# Tuning a nanobody against a DUF721 protein

The starting design is a 126-residue nanobody that has no well-defined position on its target, a DUF721 domain-containing protein from the Bacteroidota/Chlorobiota group. All structures and binding effects here come from computation, not experiment.

Target sequence: MAKRTQRYKKVLQIDKILGDVVENIVDKKKSPLLRIEMAWNNALSSAIAKNCTPERFRRGVLTVKCTNSIWKSEMLFYKDELIERINKELGEELIKDIFFV

Starting nanobody: QVQLQESGGGLVQAGGSLTLSCAVSGLVFRIRTVGWFRQAPGKEREFVAAIDLKFGYTYYTDSVKGRFTISRDNAKNTVFLQMNSLKPEDTAVYYCAARLRLLLFPDGDPKDYDYWGQGTQVTVSS

Predicted complex (target, then binder):
């Protein structure tokens, strides 16, 4: 079953499988999450892109993981501007809300 | 209230170097980002460089990467633009600008900046 826990200890043993998964993710770059990840990383400043990463997108809600609580607090202050500017980069109003973790 | 004052402009030969200063006064603790912009005659104001004052990240437009360095003196509330290997194309009025918020997008839109200096002329002769 591949609904998998991320098992860091198994990475080397399944590196071929991980390579195939990465290729599939690239081949599916039209998926909503992949499109958002590309827009995020292409449009945002290095400060944000290095410290805050899109992880999940469902029903208009983007989940963004931040490296620490300081970054989480920073991003909460800018939530509305982020939604507006990333949607503009995407060319549609795909993101309705962002949840920072 | 934030005030910005540029200095250090002047005439320099191509290949030369110049350092611009932006002195920041007033409620300086409110400033998150300082940027440099430039405007050549007949052209729109364009982004040159910016520095995030909290985390220290720097951003540069492609045409100045490797030649210009933005930095700051924390003790003196001054931001610098060190310009090396100057070209005639660098001729412009240079403005410093301050943003009260984190720079979210490095595209350097002037509308993202809340306070502006009066500008200092840089002329690079061939």
């Amino acid at each position: 079953m591949a609904k998998r826990t991320q098992r860091y200890k198994k990475v080397l043993q399944i590196d071929k499988i991980l390579g195939d998964v990465v290729e599939n993710i690239v081949d599916k770059k039209k998926s909503p999450l992949l499109r958002i990840e590309m827009a995020w990383n292409n449009a945002l400043s290095s400060a944000i892109a290095k410290n805050c990463t899109p992880e999940r997108f469902r029903r208009g809600v983007l989940t963004v993981k931040c490296t620490n609580s300081i970054w989480k607090s920073e991003m909460l202050f800018y939530k509305d501007e982020l939604i507006e500017r990333i949607n503009k980069e995407l060319g549609e109003e795909l993101i309705k809300d962002i949840f920072f973790v | 209230q934030v005030q910005l004052q540029e200095s250090g402009g002047g005439l320099v030969q191509a290949g030369g170097s110049l350092t611009l200063s932006c002195a920041v006064s007033g409620l300086v603790f409110r400033i998150r980002t300082v940027g440099w912009f430039r405007q050549a005659p007949g052209k729109e104001r364009e982004f040159v460089a910016a520095i995030d004052l909290k985390f220290g990240y720097t951003y540069y437009t492609d045409s100045v990467k490797g030649r210009f360095t933005i930095s700051r003196d924390n003790a003196k509330n001054t931001v610098f633009l060190q310009m090396n290997s100057l070209k005639p194309e660098d001729t412009a009025v240079y403005y410093c600008a301050a943003r009260l918020r984190l720079l979210l997008f490095p595209d350097g839109d002037p509308k993202d900046y809340d306070y502006w200096g009066q500008g200092t002329q840089v002329t690079v002769s061939s």

Residues are numbered sequentially along each chain, not by an antibody scheme. Each design mutates the binding loops (CDR1, CDR2 and CDR3) of the parent sequence, meaning the best sequence so far.

## Design 1: F105E and D112Q

Two CDR3 residues change, Phe105 to glutamate and Asp112 to glutamine. Neither has contacts that can be assigned in the starting design. The pair is predicted to impair binding and is dropped. The nanobody still has no reliable placement, so there is no structural explanation.

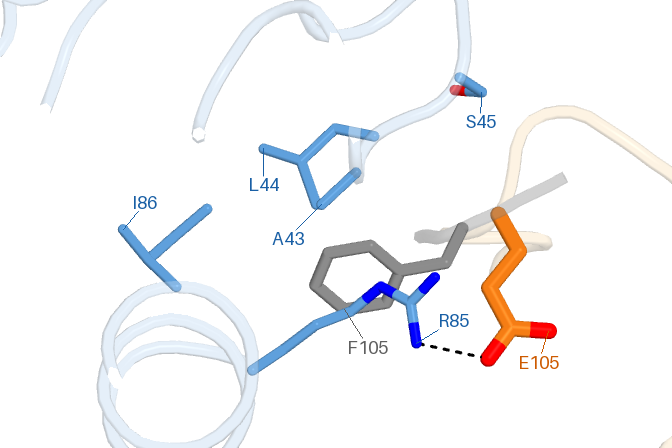
F105E near target Leu44 and Arg85, with the old side chain gray, the new one orange and target residues blue. Here and below, any dashes link polar atoms that lie close in one sampled model; only those that persist from model to model count as bonds in the text.

## Design 2: R99H and L104R

Also in CDR3, Arg99 becomes histidine and Leu104 becomes arginine, again with no known partners beforehand. These mutations are expected to reduce affinity. The placement remains too uncertain to say why, and the starting design stays the parent sequence.

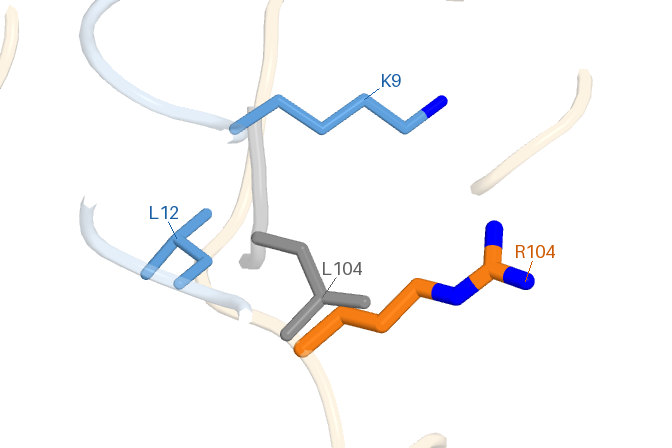
L104R near target Lys9 and Leu12, with the old binder laid onto the new pose.

## Design 3: L102M and P106A

Flexible methionine replaces Leu102 and alanine replaces Pro106, in a CDR3 that so far has no defined contacts. This is predicted to improve binding greatly, and the design becomes the parent sequence.

The nanobody now settles on a mostly helical patch. Met102 lies against target Ile48, Trp71, Glu74, Met75 and Tyr78, and its backbone hydrogen-bonds to that tyrosine. Ala106 makes a backbone-to-backbone hydrogen bond with target Ala43. Methionine may fit this largely hydrophobic surface better than branched leucine, while removing proline frees a backbone NH for bonding. Either or both could explain the gain.

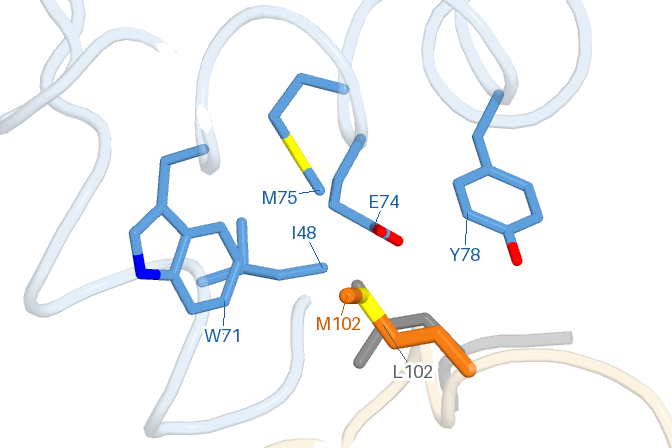
L102M among target Ile48, Trp71, Glu74, Met75 and Tyr78.

## Design 4: F55Y, Y57S, Y59H and L104R

Three CDR2 aromatics change. Phe55 rests on target Ile70, Trp71 and Glu74; Tyr57 touches target Ala47 and Trp71 and hydrogen-bonds to Asn51; Tyr59 meets target Ser45 and Ala47. The fourth site, Leu104, contacts target Ile48, Tyr78 and Glu81 and pairs its backbone with that of Ser45.

The set is predicted to be very harmful and is discarded. The nanobody loses its defined placement, plausibly because serine removes an aromatic surface and arginine puts charge into a hydrophobic contact.

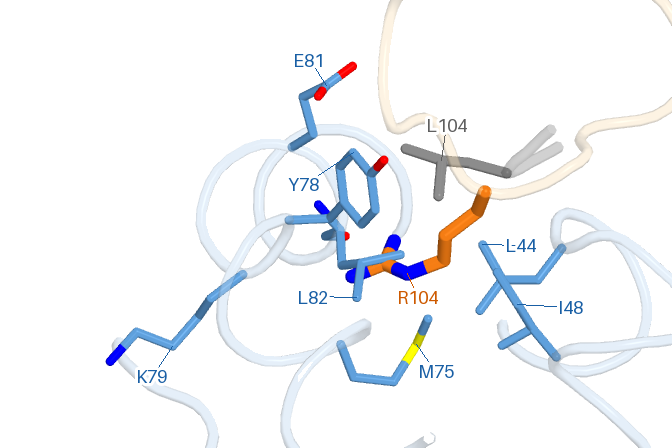
L104R laid onto the earlier pose, near target Ile48, Tyr78 and Glu81.

## Design 5: Y57F and M102V

Y57F removes the hydroxyl from the tyrosine that bonds to target Asn51, and M102V shortens the side chain lying against target Trp71, Met75 and Tyr78. Together they are expected to reduce affinity sharply, so neither is kept. No dependable pose emerges. Valine may lack methionine's reach, though the missing hydroxyl could matter too.

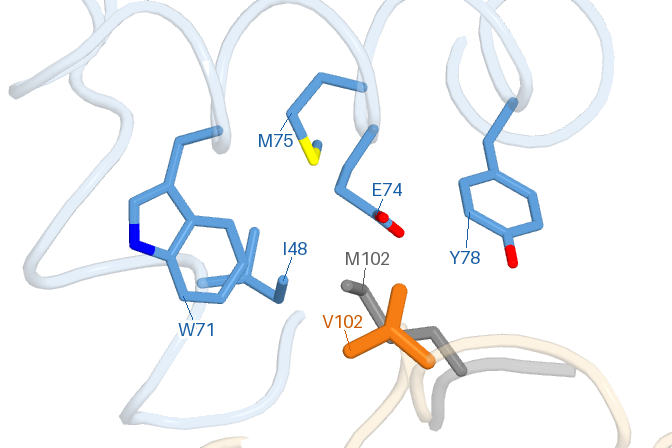
M102V beside target Ile48, Trp71, Met75 and Tyr78.

## Design 6: Y59F and L104N

Tyr59, next to target Ser45 and Ala47, becomes phenylalanine. Leu104, against target Ile48, Tyr78 and Glu81, becomes asparagine. The combination is predicted to impair binding severely, and the parent sequence stands. The new contacts cannot be resolved, but polar asparagine is probably a poor substitute for leucine here, despite its similar size.

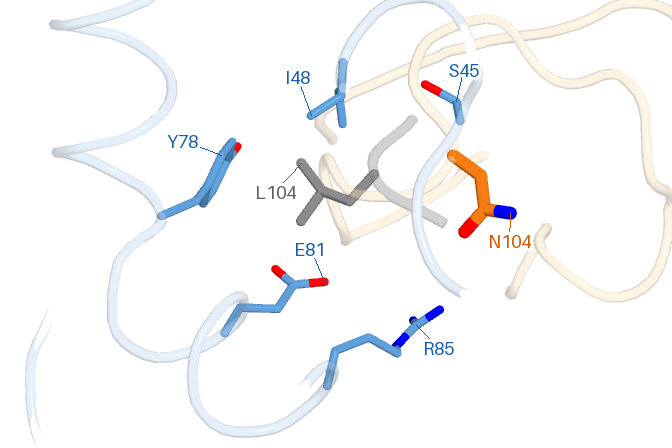
L104N with target Ser45, Ile48, Tyr78 and Glu81.

## Design 7: K54F and A106K

Phenylalanine replaces CDR2's Lys54, which forms a salt bridge with target Glu74. Lysine replaces Ala106, the backbone partner of target Ala43. This design is predicted to be harmful and is set aside.

Phe54 leans on target Ile70 and Glu74 but cannot pair with the charge. Lys106 keeps the backbone bond, touches target Asn42 and Leu44, and bonds to the backbone of Asn41. These additions apparently fail to offset the lost salt bridge and other lost contacts with target Ser45, Asn51 and Met75.

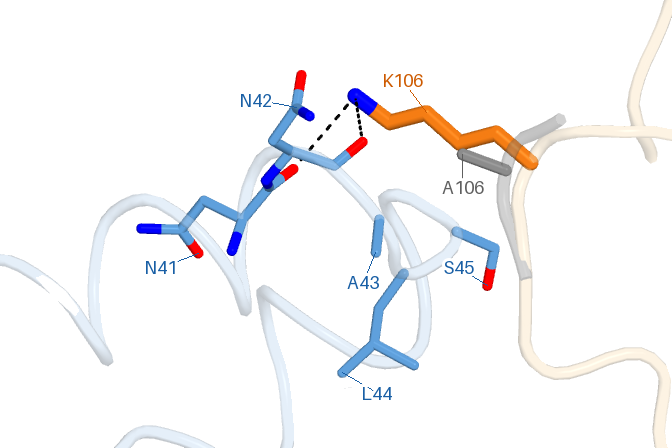
A106K alongside target Asn41, Asn42, Ala43 and Leu44.

## Design 8: Y59L and L104V

Leucine takes over from Tyr59, which touches target Ser45 and Ala47, and valine from Leu104, which reaches target Ile48, Tyr78 and Glu81. The mutations are expected to reduce affinity substantially and are not retained.

Leu59 makes no lasting contact. Val104 preserves backbone bonding to target Ser45 and still meets Tyr78, but loses Ile48 and Glu81. Elsewhere, contacts with target Asn51 and Met75 disappear. The smaller side chains probably leave the interface underfilled, despite some new packing by binder Tyr57 and Phe105.

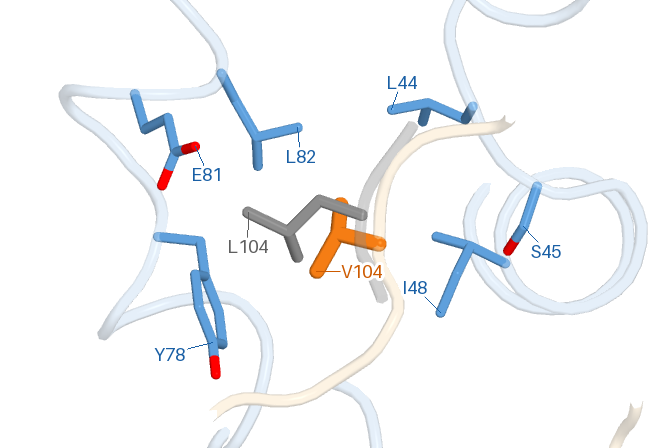
L104V near target Ser45, Ile48, Tyr78 and Glu81.

## Design 9: R32L, R99Y, R101G and F105L

Arg32 in CDR1 forms a salt bridge with target Glu74. In CDR3, Arg101 pairs with target Glu81 and lies on Tyr78, Arg99 only grazes that glutamate, and Phe105 contacts target Leu44 and Arg85.

Replacing all four is predicted to be highly harmful, leaving the parent sequence in place. The nanobody no longer docks in a definite way. Losing the positive partners of the target's glutamates is a likely cause, although no single mutation can be blamed.

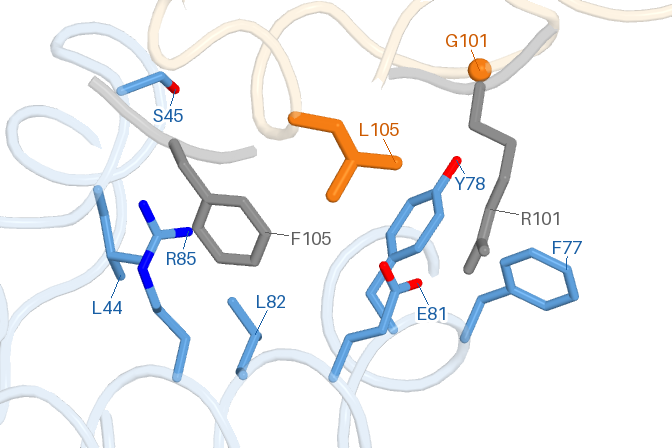
F105L and R101G laid onto the earlier pose, near target Leu44, Tyr78, Glu81 and Arg85.

## Design 10: T33V, F105Y and G108I

Phe105, against target Leu44 and Arg85, gains a hydroxyl. Binder Thr33 and Gly108, neither in regular contact with the target, become more hydrophobic. The trio is expected to enhance affinity and joins the parent sequence.

Tyr105 keeps the ring's contacts and adds packing and a hydrogen bond with target Glu81. Meanwhile, Tyr59 loses target Ser45, and Met102 loses target Ile48 and Glu74. The new hydrogen bond is the most visible explanation, but Val33 and Ile108, still off the interface, could help by shaping their loops.

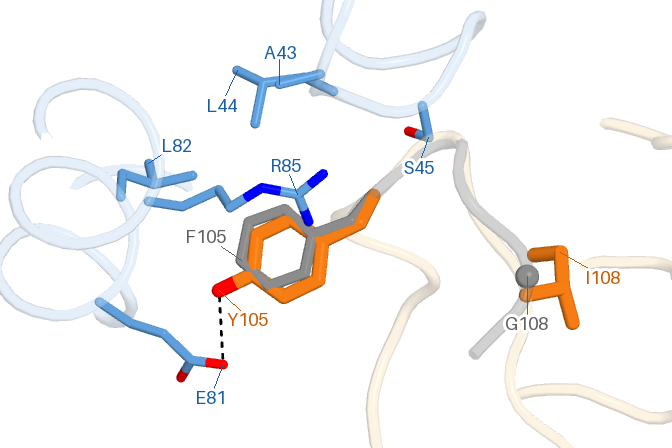
F105Y and G108I with target Leu44, Glu81 and Arg85.

## Design 11: R32Y, Y57L, M102V and A106D

All four sites touch the target: Arg32 at its Glu74, Tyr57 at its Ala47, Asn51 and Trp71, Met102 at its Trp71, Met75 and Tyr78, and Ala106 at its Ala43. The mutations are predicted to impair binding strongly and are abandoned. No clear binding geometry survives, perhaps because a salt bridge, an aromatic contact and the central packing are disturbed at once.

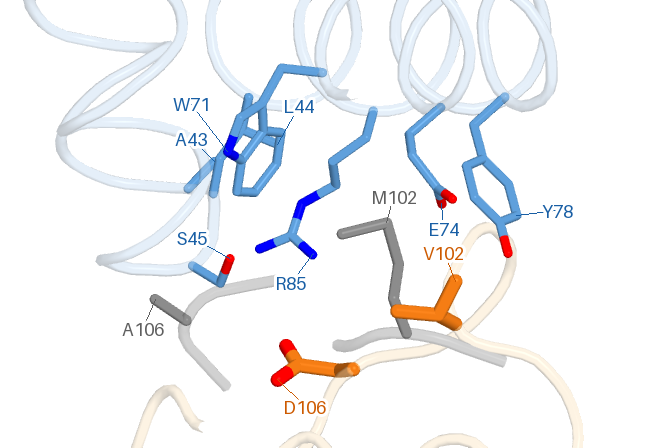
M102V and A106D laid onto the earlier pose, near target Ala43, Trp71 and Tyr78.

## Design 12: F29S, R99A, D107E and K111R

Of these binder positions, only Asp107 consistently engages the target, through a salt bridge with its Arg85. The design is predicted to be helpful and becomes the parent sequence.

None of the new residues holds a contact, not even Glu107, although Met102 regains target Ile48. The contacts do not readily explain the gain, but they suggest that this salt bridge is dispensable.

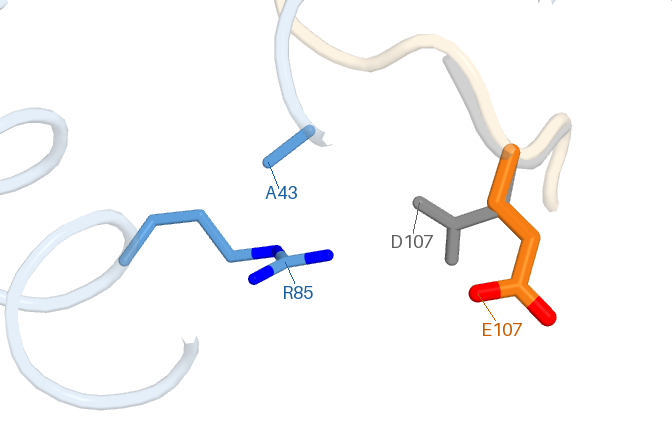
D107E with target Ala43 and Arg85.

## Design 13: R30T, V34T, A106K and R111K

Ala106, bonded to the backbone of target Ala43, again becomes lysine, now alongside mutations at three binder positions away from the interface. The set is predicted to be harmless but no better, so the parent sequence is unchanged.

Lys106 bonds to the backbones of target Ala43 and Asn41, while the other new residues stay out of contact. Lysine thus seems tolerated here, which points to K54F as the likelier problem in Design 7, though the backgrounds differ.

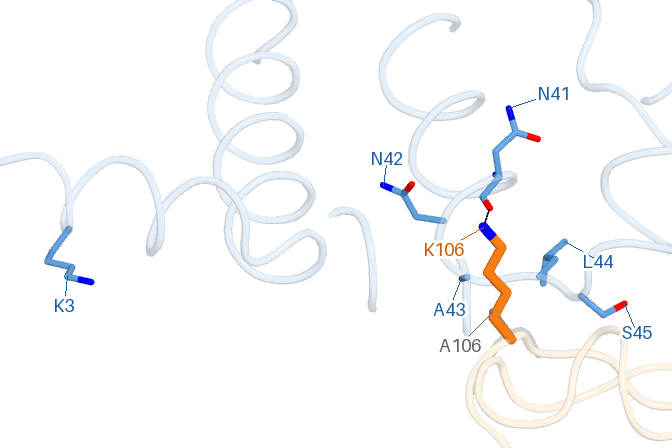
A106K near target Asn41, Asn42 and Ala43.

## Design 14: F55V, L103P and Y105F

Phe55, covering target Ile70, Trp71 and Glu74, shrinks to valine. Leu103, whose backbone bonds to target Ser45, becomes proline. Tyr105, hydrogen-bonded to target Glu81, reverts to phenylalanine. These changes are expected to reduce affinity and are left behind.

Val55 only brushes target Trp71, and Phe105 loses target Glu81, while Pro103 retains the backbone bond. The losses at positions 55 and 105 probably dominate, even though binder Glu107 now forms a salt bridge with target Arg85.

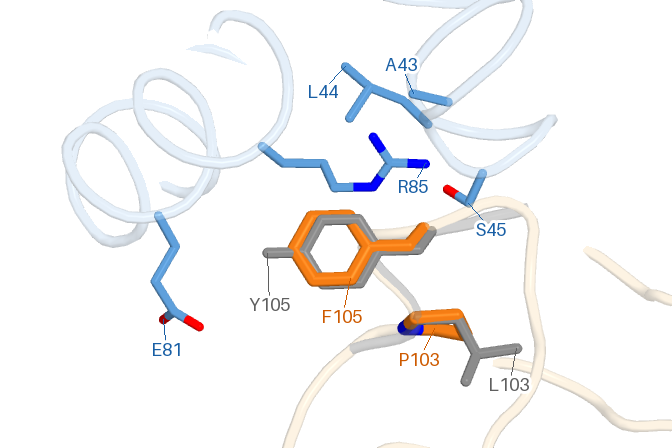
Y105F and L103P near target Leu44, Ser45, Glu81 and Arg85.

## Design 15: R30I, F55V, A106P and D109L

Valine again replaces the Phe55 ring beside target Trp71, and Ala106, the partner of target Ala43, returns to proline. Binder Arg30 and Asp109 have no persistent contacts to lose. The result is predicted to be very harmful and is rejected.

The nanobody's position becomes uncertain, as in every other sequence with Pro106. That fits a need for a backbone NH there, although the lost ring probably contributes.

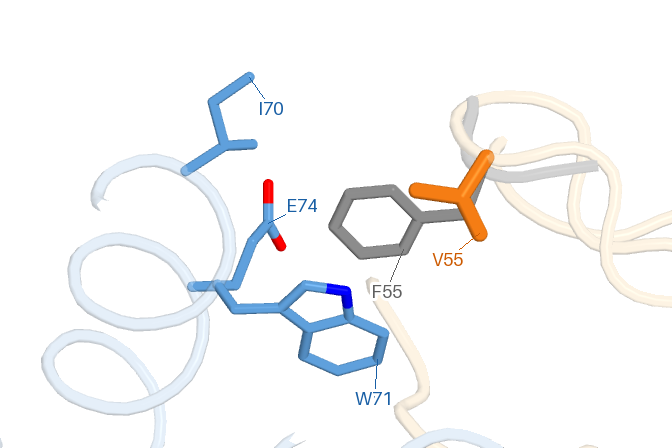
F55V laid onto the earlier pose, beside target Ile70, Trp71 and Glu74.

## Design 16: F55P, Y57L, L103Q and L104I

Phe55 and Tyr57 both touch target Trp71. Leu103 and Leu104 bond through their backbones to target Ser45, with Leu104 also against target Ile48 and Tyr78. Mutating all four is predicted to impair binding greatly, and the parent sequence is retained.

The nanobody shifts, with Tyr59 losing target Ala47 and Tyr105 losing target Leu44. Pro55 has no stable contact, and Leu57 keeps only target Ala47. Gln103 and Ile104 preserve their predecessors' interactions, so the missing CDR2 rings are the likelier cause.

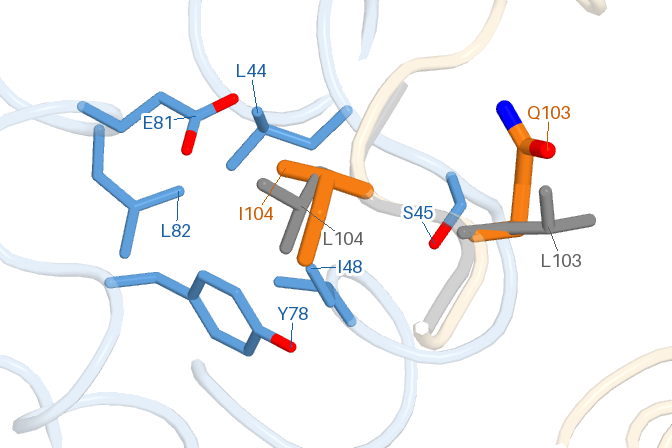
L104I and L103Q with target Ser45, Ile48 and Tyr78.

## What this target wants from a binder

The best sequence is Design 12, which carries F29S, T33V, R99A, L102M, F105Y, P106A, D107E, G108I and K111R. It has a well-defined modelled interface and is predicted to bind far better than the start.

Final nanobody: QVQLQESGGGLVQAGGSLTLSCAVSGLVSRIRVVGWFRQAPGKEREFVAAIDLKFGYTYYTDSVKGRFTISRDNAKNTVFLQMNSLKPEDTAVYYCAAALRMLLYAEIDPRDYDYWGQGTQVTVSS

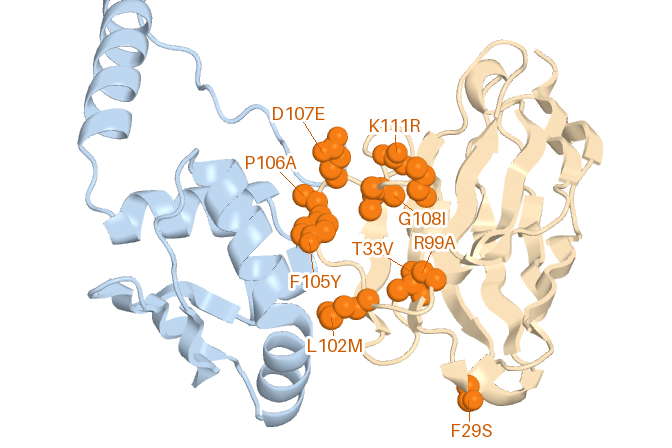
The final complex, with the target pale blue, the binder pale orange and side chains that differ from the start as orange spheres.

The predictions favor a hydrophobic center, with binder Met102 and Leu104 covering target Ile48 and Tyr78 and the methionine reaching on to Trp71 and Met75. Beside it, they favor aromatic rings in CDR2: Phe55 on target Ile70 and Trp71, Tyr57 bonded to target Asn51, and Tyr59 on target Ala47.

The target's acidic residues are best matched by positive or hydrogen-bonding side chains: binder Arg32 and Lys54 for target Glu74, and binder Arg101 and Tyr105 for target Glu81. The CDR3 backbone at positions 103, 104 and 106 bonds to target Ser45 and Ala43, and either alanine or lysine appears to serve at 106.

Since every mutation is tested alongside others, these preferences remain inferences. The predictions argue against proline at 106, shorter or polar side chains at 102 and 104, removing the CDR2 rings, and stripping the positive charges that face the target's glutamates.